Biochemist: The target is a carrier domain-containing protein from Clostridia, with this sequence: MGYQDDYVMRTISDLVRAIARLVLGKSDIDYDLPEDEDKYTDLDRVYKRLKDLVDEGNINDAENLLTDELDTDSLDCLEMALTFYMYLNQLKDEELYTANYSREEIVDGINSVCAEYGISGFEHFVDTTMV

The starting antibody Fv, numbered sequentially along each chain, is: VH: EVQLVQSGAEVKKPGSSVKVSCKASGYTSKWYLFSWVRQAPGQGLEWMGEILGIFGIAYYAQKFQGRVTITADESTSTAYMELSSLRSEDTAVYYCARDDDADVAFGYWGQGTLVTVSS VL: NFMLTQPHSVSESPGKTVTISCTRSSGSSDSYEFQWYQQRPGSAPTTVIYRTSDRPSGVPDRFSGSIDSSSNSASLTISGLKTEDEADYYCQSSARGYIQLVFGGGTKLTVL

Folding the sequences together gives this model.
């Protein structure tokens, strides 16, 4: 079994899609910021801050902020969190490495968020789908 | 092309159980969501539950909670639905279905399995 | 728990347009995906619309899906009706959170 960046990136995408199907009742996540900042909710302001931190190269600070702002009573918040990890998954390995982060930590982050929502059965998804 | 092939028709007595199988033939992805849907004679479609095969996470319609068990065997690409404490109103065609490889919802359907519950 | 309500039957002439409604008893229709299935007698259903408005490959573009927020419903519209469109049509939607999928009661389409 060879190591391929696009294989791991695709596996992460499949994991997010499985969570969307089973928990959000959607074919895939579709959260996006409103075009007009005047229409931002509190959730949108959190996501905007997460994206800004990532764009500045502060991925670990962004993940810490996500963890602090996670609202386990809100499925919209879960969708935003998955959207954040998909944003990280689009980065190249060198961009992640430069920020003292890794693609493996994306999987760990998704599993950690699922655990906060009481969602189980996904913690071995990558290992199982790679067989 | 994937085909879902279900086990054959069954005749059962009230109070017994039935276990219907659904095997995916052909080449398919490792993960899949199997759903079970039934249709009583002359009636509409009724969702019974579903399972994400390789994770074993199953969700059931409230009506069937406690009577239905849905399982999957990844090694044989086969899903199972077991319905217990059968009654005459459980007489129906039982379908398995899953999303296709282009993520079309219920893009693959089995041929159906007639279960007749009579004395 | 929610219900999906469809008209029991609809009919229309070949070449015309028919719309089949699917009304959700609770939760805004804008917040949920809807699927539509066609079933001919003696056959398993087939998907004609998924994700509210998307068509599977091989489904003609005269089939379309939409949302009507004012009536809290989804609609399947079939334009240019053909006699082969005569079938039962079921809508389906889901609860958000833990999966609970619900089918509508079905609509018999007759093409006169």
């Amino acid at each position: 079994m060879g190591y391929q960046d696009d294989y791991v990136m695709r596996t992460i995408s499949d994991l997010v899609r499985a969570i969307a199907r089973l928990v959000l009742g959607k074919s895939d996540i579709d959260y996006d910021l409103p075009e007009d900042e005047d229409k931002y909710t509190d959730l949108d302001r959190v996501y905007k801050r997460l994206k800004d931190l990532v764009d500045e190269g502060n991925i670990n600070d962004a993940e810490n902020l996500l963890t602090d702002e996670l609202d386990t009573d809100s499925l919209d918040c879960l969708e935003m969190a998955l959207t954040f990890y998909m944003y990280l998954n689009q980065l190249k390995d060198e961009e992640l490495y430069t920020a003292n982060y890794s693609r493996e930590e994306i999987v760990d982050g998704i599993n950690s968020v699922c655990a906060e929502y009481g969602i189980s059965g996904f913690e071995h998804f990558v290992d199982t789908t790679m067989v | 092309e994937v085909q879902l092939v279900q086990s054959g028709a069954e005749v059962k007595k009230p109070g017994s159980s039935v276990k219907v199988s659904c095997k995916a033939s052909g080449y398919t992805s490792k993960w899949y969501l199997f759903s079970w849907v039934r249709q009583a004679p002359g009636q509409g479609l009724e969702w019974m539950g579903e399972i994400l095969g390789i994770f074993g996470i199953a969700y059931y319609a409230q009506k069937f909670q406690g009577r239905v068990t849905i399982t999957a065997d990844e090694s044989t690409s086969t899903a199972y639905m077991e319905l217990s404490s059968l009654r005459s109103e459980d007489t129906a065609v039982y379908y398995c279905a899953r999303d296709d490889d282009a993520d079309v919802a219920f893009g693959y359907w089995g041929q159906g399995t007639l279960v007749t519950v009579s004395s | 728990n929610f219900m999906l309500t469809q008209p029991h039957s609809v009919s229309e002439s070949p070449g015309k347009t028919v719309t089949i409604s699917c009304t959700r008893s609770s939760g805004s229709s804008d917040s949920y995906e809807f699927q539509w299935y066609q079933q001919r007698p003696g056959s398993a259903p087939t998907t004609v619309i998924y994700r509210t408005s998307d068509r599977p490959s091989g489904v003609p573009d005269r089939f379309s899906g939409s949302i009507d927020s004012s009536s809290n419903s989804a609609s399947l519209t079939i334009s240019g009706l053909k006699t082969e469109d005569e079938a039962d049509y079921y809508c389906q939607s889901s609860a958000r959170g833990y999966i609970q999928l619900v089918f509508g009661g079905g609509t018999k389409l007759t093409v006169l």

Structural biologist: All the structures and changes in binding here are predictions, not measurements.

Biochemist: With the starting design as the reference, what does heavy-chain K30W do?

Structural biologist: It ranks about the same, so the reference stays. The lysine, in CDR-H1, only grazes target T128, and the tryptophan finds no lasting contact. A large ring seems to add little without a surface to rest against.

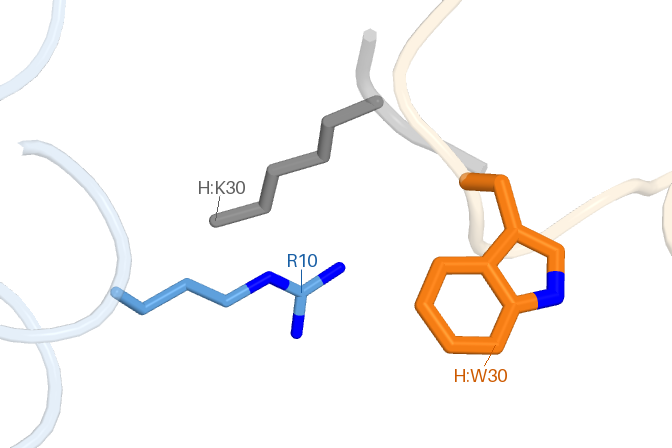
Heavy-chain K30W near target R10, with the old binder laid onto the new pose, the old side chain in gray, the new one in orange and the target in blue. In every panel, a dashed line is a polar contact in that particular model; the discussion ignores those that don't recur across predictions.

Biochemist: What about light-chain G97W?

Structural biologist: Predicted binding is essentially unchanged, and glycine stays. This CDR-L3 position forms a backbone-to-backbone hydrogen bond with target V23, which either residue can supply. The tryptophan also lies against target L75, but that extra hydrophobic contact brings no evident benefit.

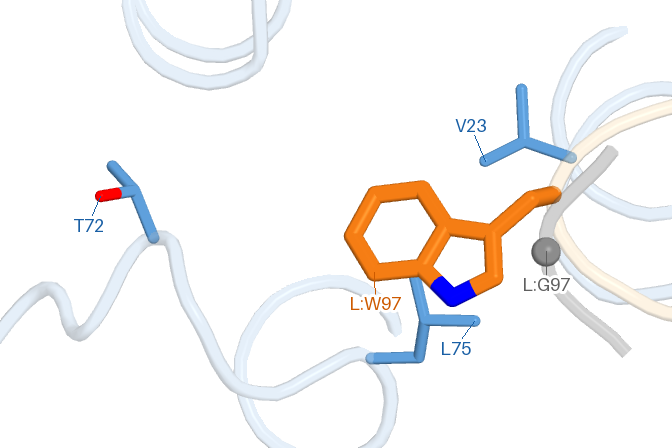
Light-chain G97W with target V23, T72 and L75.

Biochemist: And heavy-chain Y59L?

Structural biologist: The mutant ranks level with the reference and is not kept. Both side chains sit against target L22 from CDR-H2, suggesting that either an aromatic or an aliphatic group can cover it. Heavy-chain I54 picks up target F125, and light-chain I99 adds a backbone hydrogen bond to target L22, without shifting the ranking.

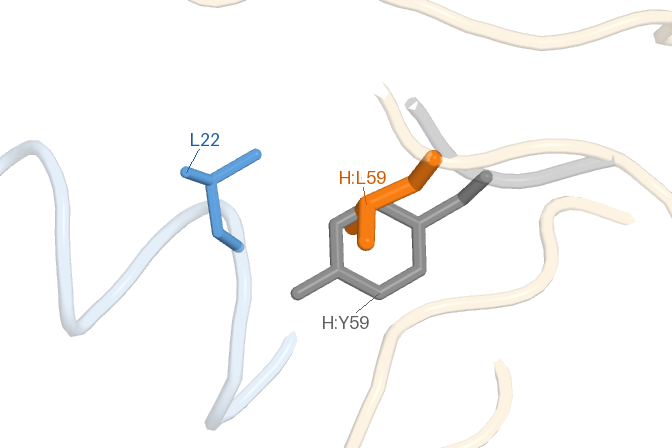
Heavy-chain Y59L beside target L22.

Biochemist: How does light-chain R51Q fare?

Structural biologist: There is no clear predicted gain or loss, so arginine remains. In CDR-L2 it rests against target S27, whereas glutamine hydrogen-bonds to that serine. The positive charge appears dispensable beside this small, neutral loop residue.

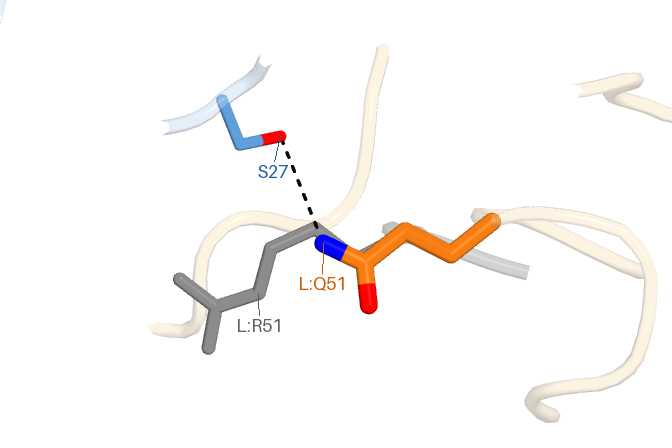
Light-chain R51Q beside target S27.

Biochemist: What happens with heavy-chain K30V?

Structural biologist: It is predicted to bind about as well as the reference, which is still the starting design. Valine gives up the lysine's glancing touch on target T128 and makes no steady contact of its own. Neither a small nor a large hydrophobic residue seems to find a partner here.

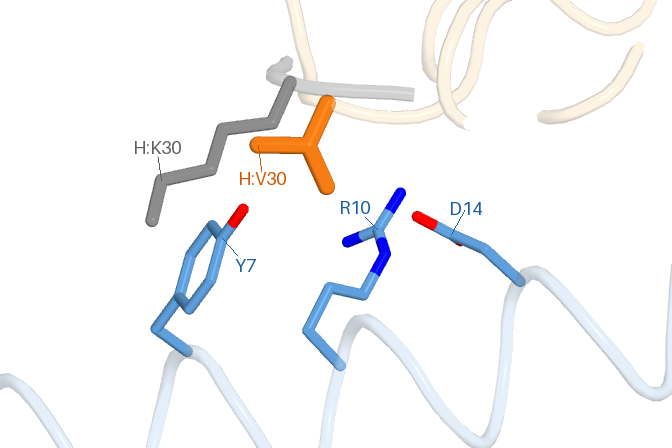
Heavy-chain K30V with target Y7, R10 and D14, the old binder laid onto the new pose.

Biochemist: What does heavy-chain A102L do?

Structural biologist: It is predicted to bind better and becomes the reference. The alanine in CDR-H3 has no stable contact, while leucine lies against R17 and A18 on a target helix and makes a backbone hydrogen bond to that arginine. Its extra length plausibly lets it cover the target alanine's methyl group and the arginine's nonpolar stem.

The surroundings adjust too. Heavy-chain D101 gains a backbone hydrogen bond to target R17, heavy-chain D103 loses its salt bridge to the same residue, and heavy-chain W31 reaches target T129.

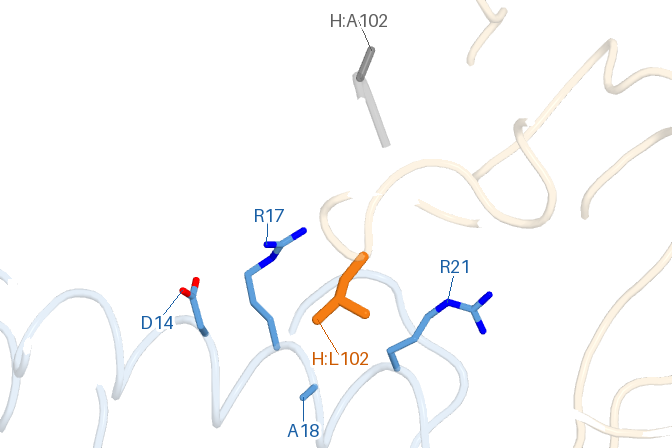
Heavy-chain A102L with target D14, R17, A18 and R21, the old binder laid onto the new pose.

Biochemist: How about light-chain E33F?

Structural biologist: That is a large predicted loss, and it is dropped. The CDR-L1 glutamate nestles against target K26 and S27, hydrogen-bonding to the serine's backbone and side chain. The mutant cannot be placed reliably on the target, so its contacts are unknown. A rigid, nonpolar ring may be too bulky beside this polar loop.

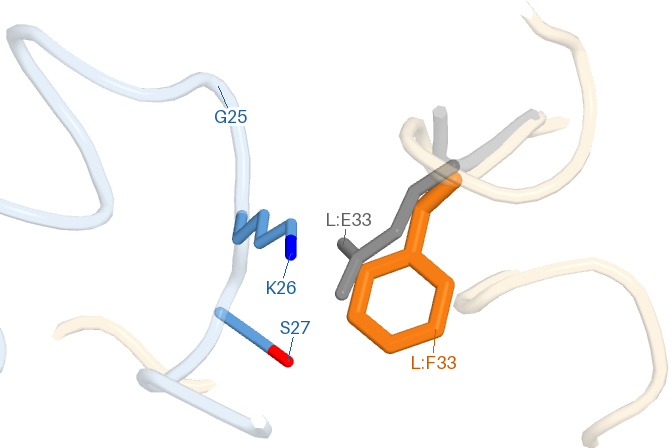
Light-chain E33F laid onto the earlier design's pose, with target G25, K26 and S27.

Biochemist: And light-chain E33G, at the same position?

Structural biologist: It ranks alongside the reference, which keeps its glutamate. Glycine gives up the contacts with target K26 and S27. Light-chain R51 also leaves target S27, and heavy-chain L102 loses its backbone hydrogen bond to target R17.

In possible compensation, heavy-chain E50 forms a salt bridge with target R21, heavy-chain E50 and I57 meet target L22, and light-chain R96 no longer sits near the like charge of target K26. Since the glutamate can be removed, phenylalanine's problem is more likely its bulk than the missing hydrogen bonds.

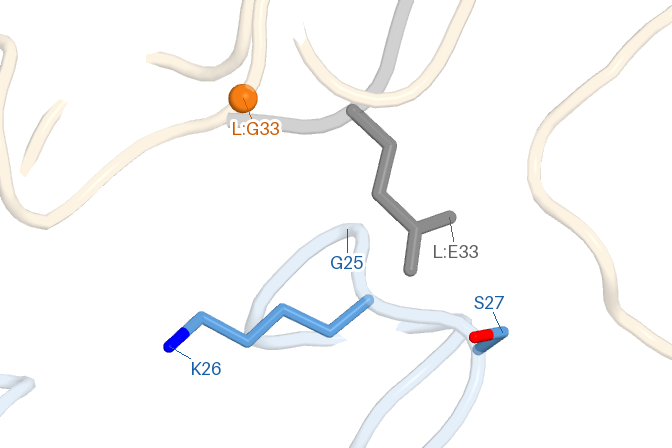
Light-chain E33G with target G25, K26 and S27.

Biochemist: What comes of heavy-chain D99W?

Structural biologist: It ranks lower, so aspartate stays. This CDR-H3 residue forms a salt bridge with target R21, and tryptophan removes the charge while demanding much more room. Either could account for the loss, but the mutant's pose is too uncertain to tell.

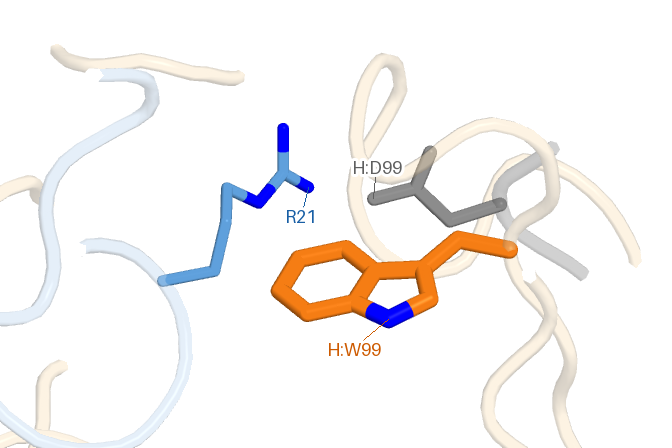
Heavy-chain D99W with target R21.

Biochemist: What about heavy-chain V104F?

Structural biologist: It is predicted to bind far better, and joins heavy-chain A102L in the reference. Valine has no steady partner, whereas phenylalanine extends from CDR-H3 to target R21 and the adjoining loop at G25, K26 and S27. The broad ring probably fills space between helix and loop that valine leaves open.

Salt bridges also appear between heavy-chain K30 and target D14, and between heavy-chain E50 and target R21. Heavy-chain L102 now touches target R21 but loses its backbone hydrogen bond to target R17, and heavy-chain W31 leaves target T129. Some of the gain may come from this closer fit around target R21.

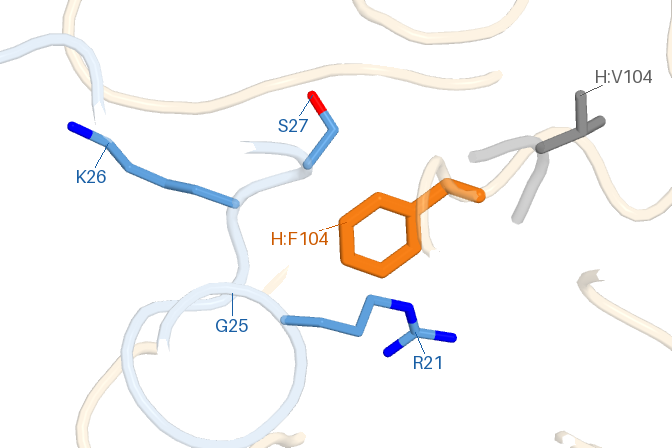
Heavy-chain V104F with target R21, G25, K26 and S27.

Biochemist: How does heavy-chain E50D compare?

Structural biologist: It ranks far lower and is set aside. Both acids form a salt bridge from CDR-H2 to target R21, so the contacts do not explain the drop. Aspartate is one methylene shorter and might reach the arginine with poorer geometry, though that is conjecture.

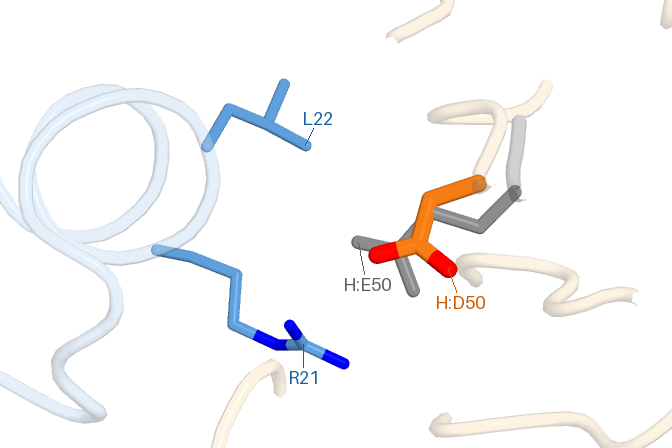
Heavy-chain E50D with target R21 and L22.

Biochemist: And heavy-chain F55Y?

Structural biologist: The ranking hardly moves, and the reference holds. Either ring at this CDR-H2 position leans on F125 and T128 in a target helix. The added hydroxyl gains no hydrogen bond, so it seems to be tolerated without contributing.

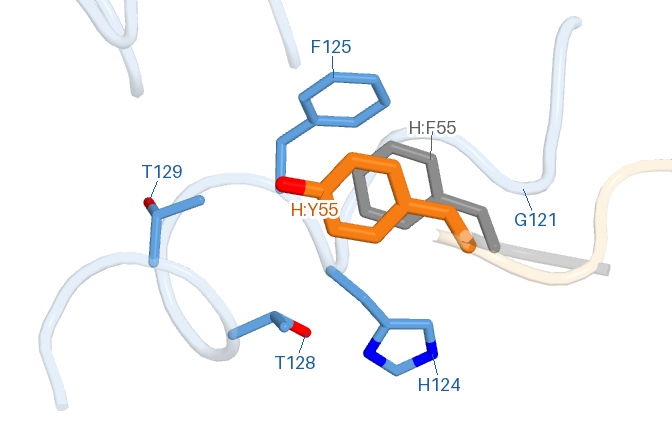
Heavy-chain F55Y with target G121, H124, F125, T128 and T129.

Biochemist: What does light-chain R51K do?

Structural biologist: It leaves predicted binding much the same and is not carried forward. Lysine keeps both the positive charge and the contact with target S27. Together with the glutamine mutant, this suggests that the position accepts various long polar side chains.

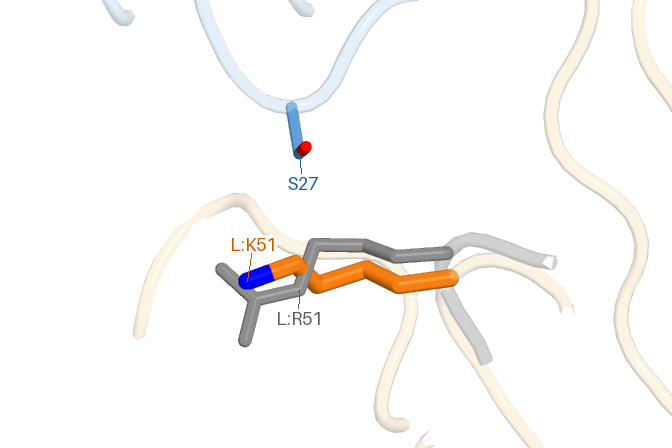
Light-chain R51K beside target S27.

Biochemist: What happens with heavy-chain F55L?

Structural biologist: This substitution ranks higher and enters the reference. Leucine retains the contacts with target F125 and T128 and adds target F122, while light-chain Y98 gains a hydrogen bond to the backbone of target G118. A branched side chain may fit among the target's phenylalanines better than either flat ring does, making shape more important here than size.

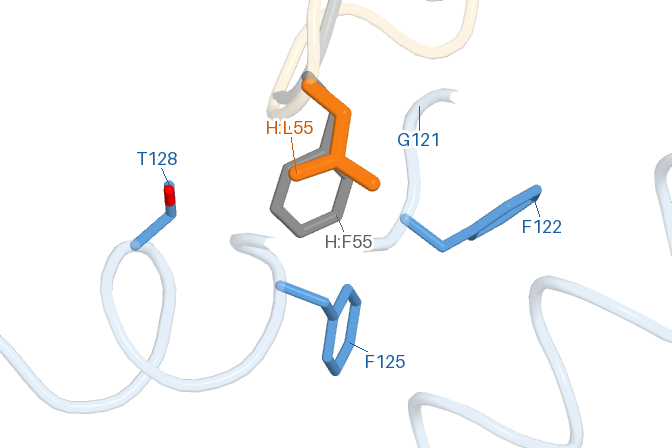
Heavy-chain F55L with target G121, F122, F125 and T128.

Biochemist: How does heavy-chain L102T fare?

Structural biologist: The mutant is predicted to bind far worse, so leucine stays. Leucine covers target R17, A18 and R21, and threonine holds on to none of them. Heavy-chain D101 also loses its salt bridge and backbone hydrogen bond to target R17, and light-chain Y98 its bond to target G118. Like alanine, threonine is probably too short to reach the helix, and its hydroxyl is less suited to nonpolar packing.

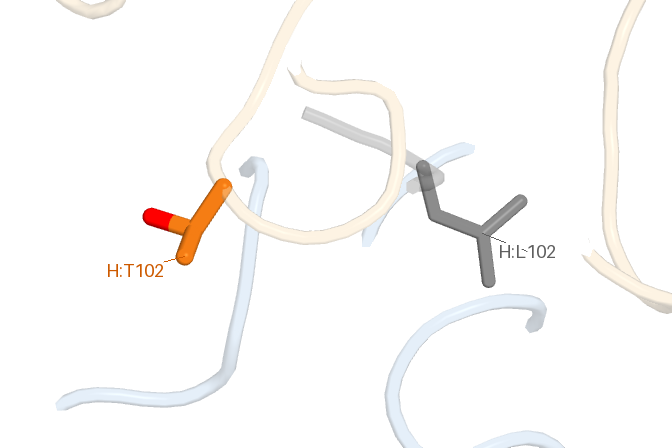
Heavy-chain L102T, the old binder laid onto the new pose, with no target residue near enough to be drawn.

Biochemist: And heavy-chain W31D?

Structural biologist: It gives a predicted loss and is not kept. The CDR-H1 tryptophan spans target D14 and F125. Aspartate gives up that packing and puts a negative charge near target D14, so lost surface and repulsion probably both contribute.

Target R17 also loses its salt bridge with heavy-chain D101 and its packing with heavy-chain L102, and light-chain Y98 loses its bond to target G118. The new contacts apparently cannot compensate: heavy-chain I54 meets target T128, while heavy-chain K30 and light-chain S94 hydrogen-bond to the target backbone at T129 and G25, respectively.

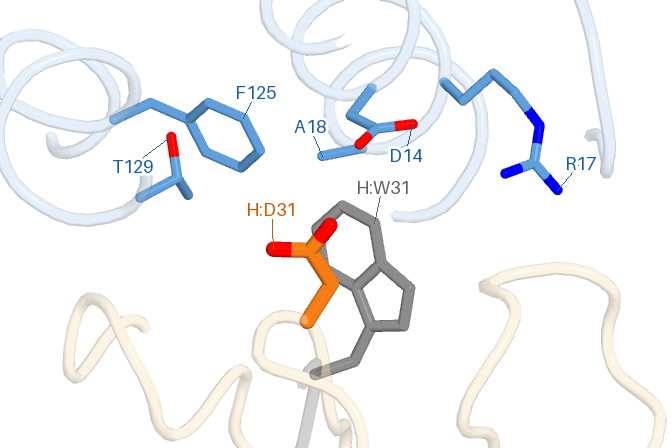
Heavy-chain W31D with target D14, R17, A18, F125 and T129.

Biochemist: Which design ranks highest overall?

Structural biologist: Heavy-chain F55L+A102L+V104F, with the light chain unchanged. It is predicted to bind far better than the starting design, and its interface is modelled with confidence. Its sequence is: VH: EVQLVQSGAEVKKPGSSVKVSCKASGYTSKWYLFSWVRQAPGQGLEWMGEILGILGIAYYAQKFQGRVTITADESTSTAYMELSSLRSEDTAVYYCARDDDLDFAFGYWGQGTLVTVSS VL: NFMLTQPHSVSESPGKTVTISCTRSSGSSDSYEFQWYQQRPGSAPTTVIYRTSDRPSGVPDRFSGSIDSSSNSASLTISGLKTEDEADYYCQSSARGYIQLVFGGGTKLTVL

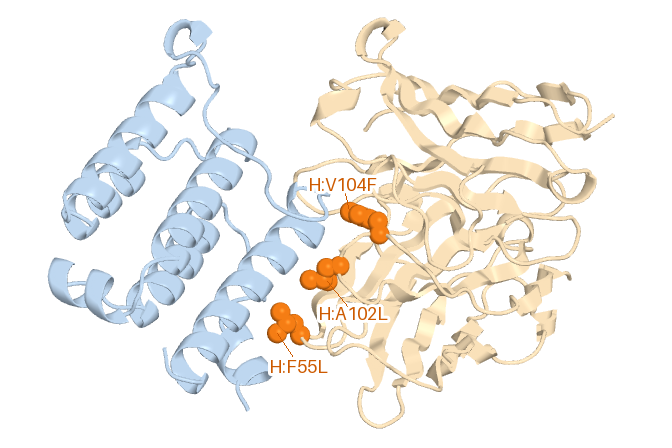
The whole final complex, with the target in pale blue, the binder in pale orange and the side chains that differ from the start as orange spheres.

Biochemist: So what does this target want from a binder?

Structural biologist: The predictions favor surrounding target R17 and R21 with both acids and hydrophobic side chains. Heavy-chain E50 and D99 pair with target R21, and heavy-chain D101 with target R17. Heavy-chain L102 supplies a nonpolar side chain long enough to reach that helix, and heavy-chain F104 a ring that extends to the adjoining loop. Around target F125, they favor the large aromatic heavy-chain W31 and the branched heavy-chain L55, which also reaches target F122.

The light chain adds backbone hydrogen bonds to target L22 and V23 and a salt bridge from light-chain R96 to target D76, though no substitution tests their worth. The substitutions at heavy-chain 30 and 59 and light-chain 51 and 97 make little difference, although those at heavy-chain 30 precede its salt bridge to target D14.

The predictions argue against bulky rings at light-chain 33 or heavy-chain 99, an acid at heavy-chain 31 facing target D14, and a short side chain at heavy-chain 102. They also disfavor shortening heavy-chain E50, even when its charge is kept.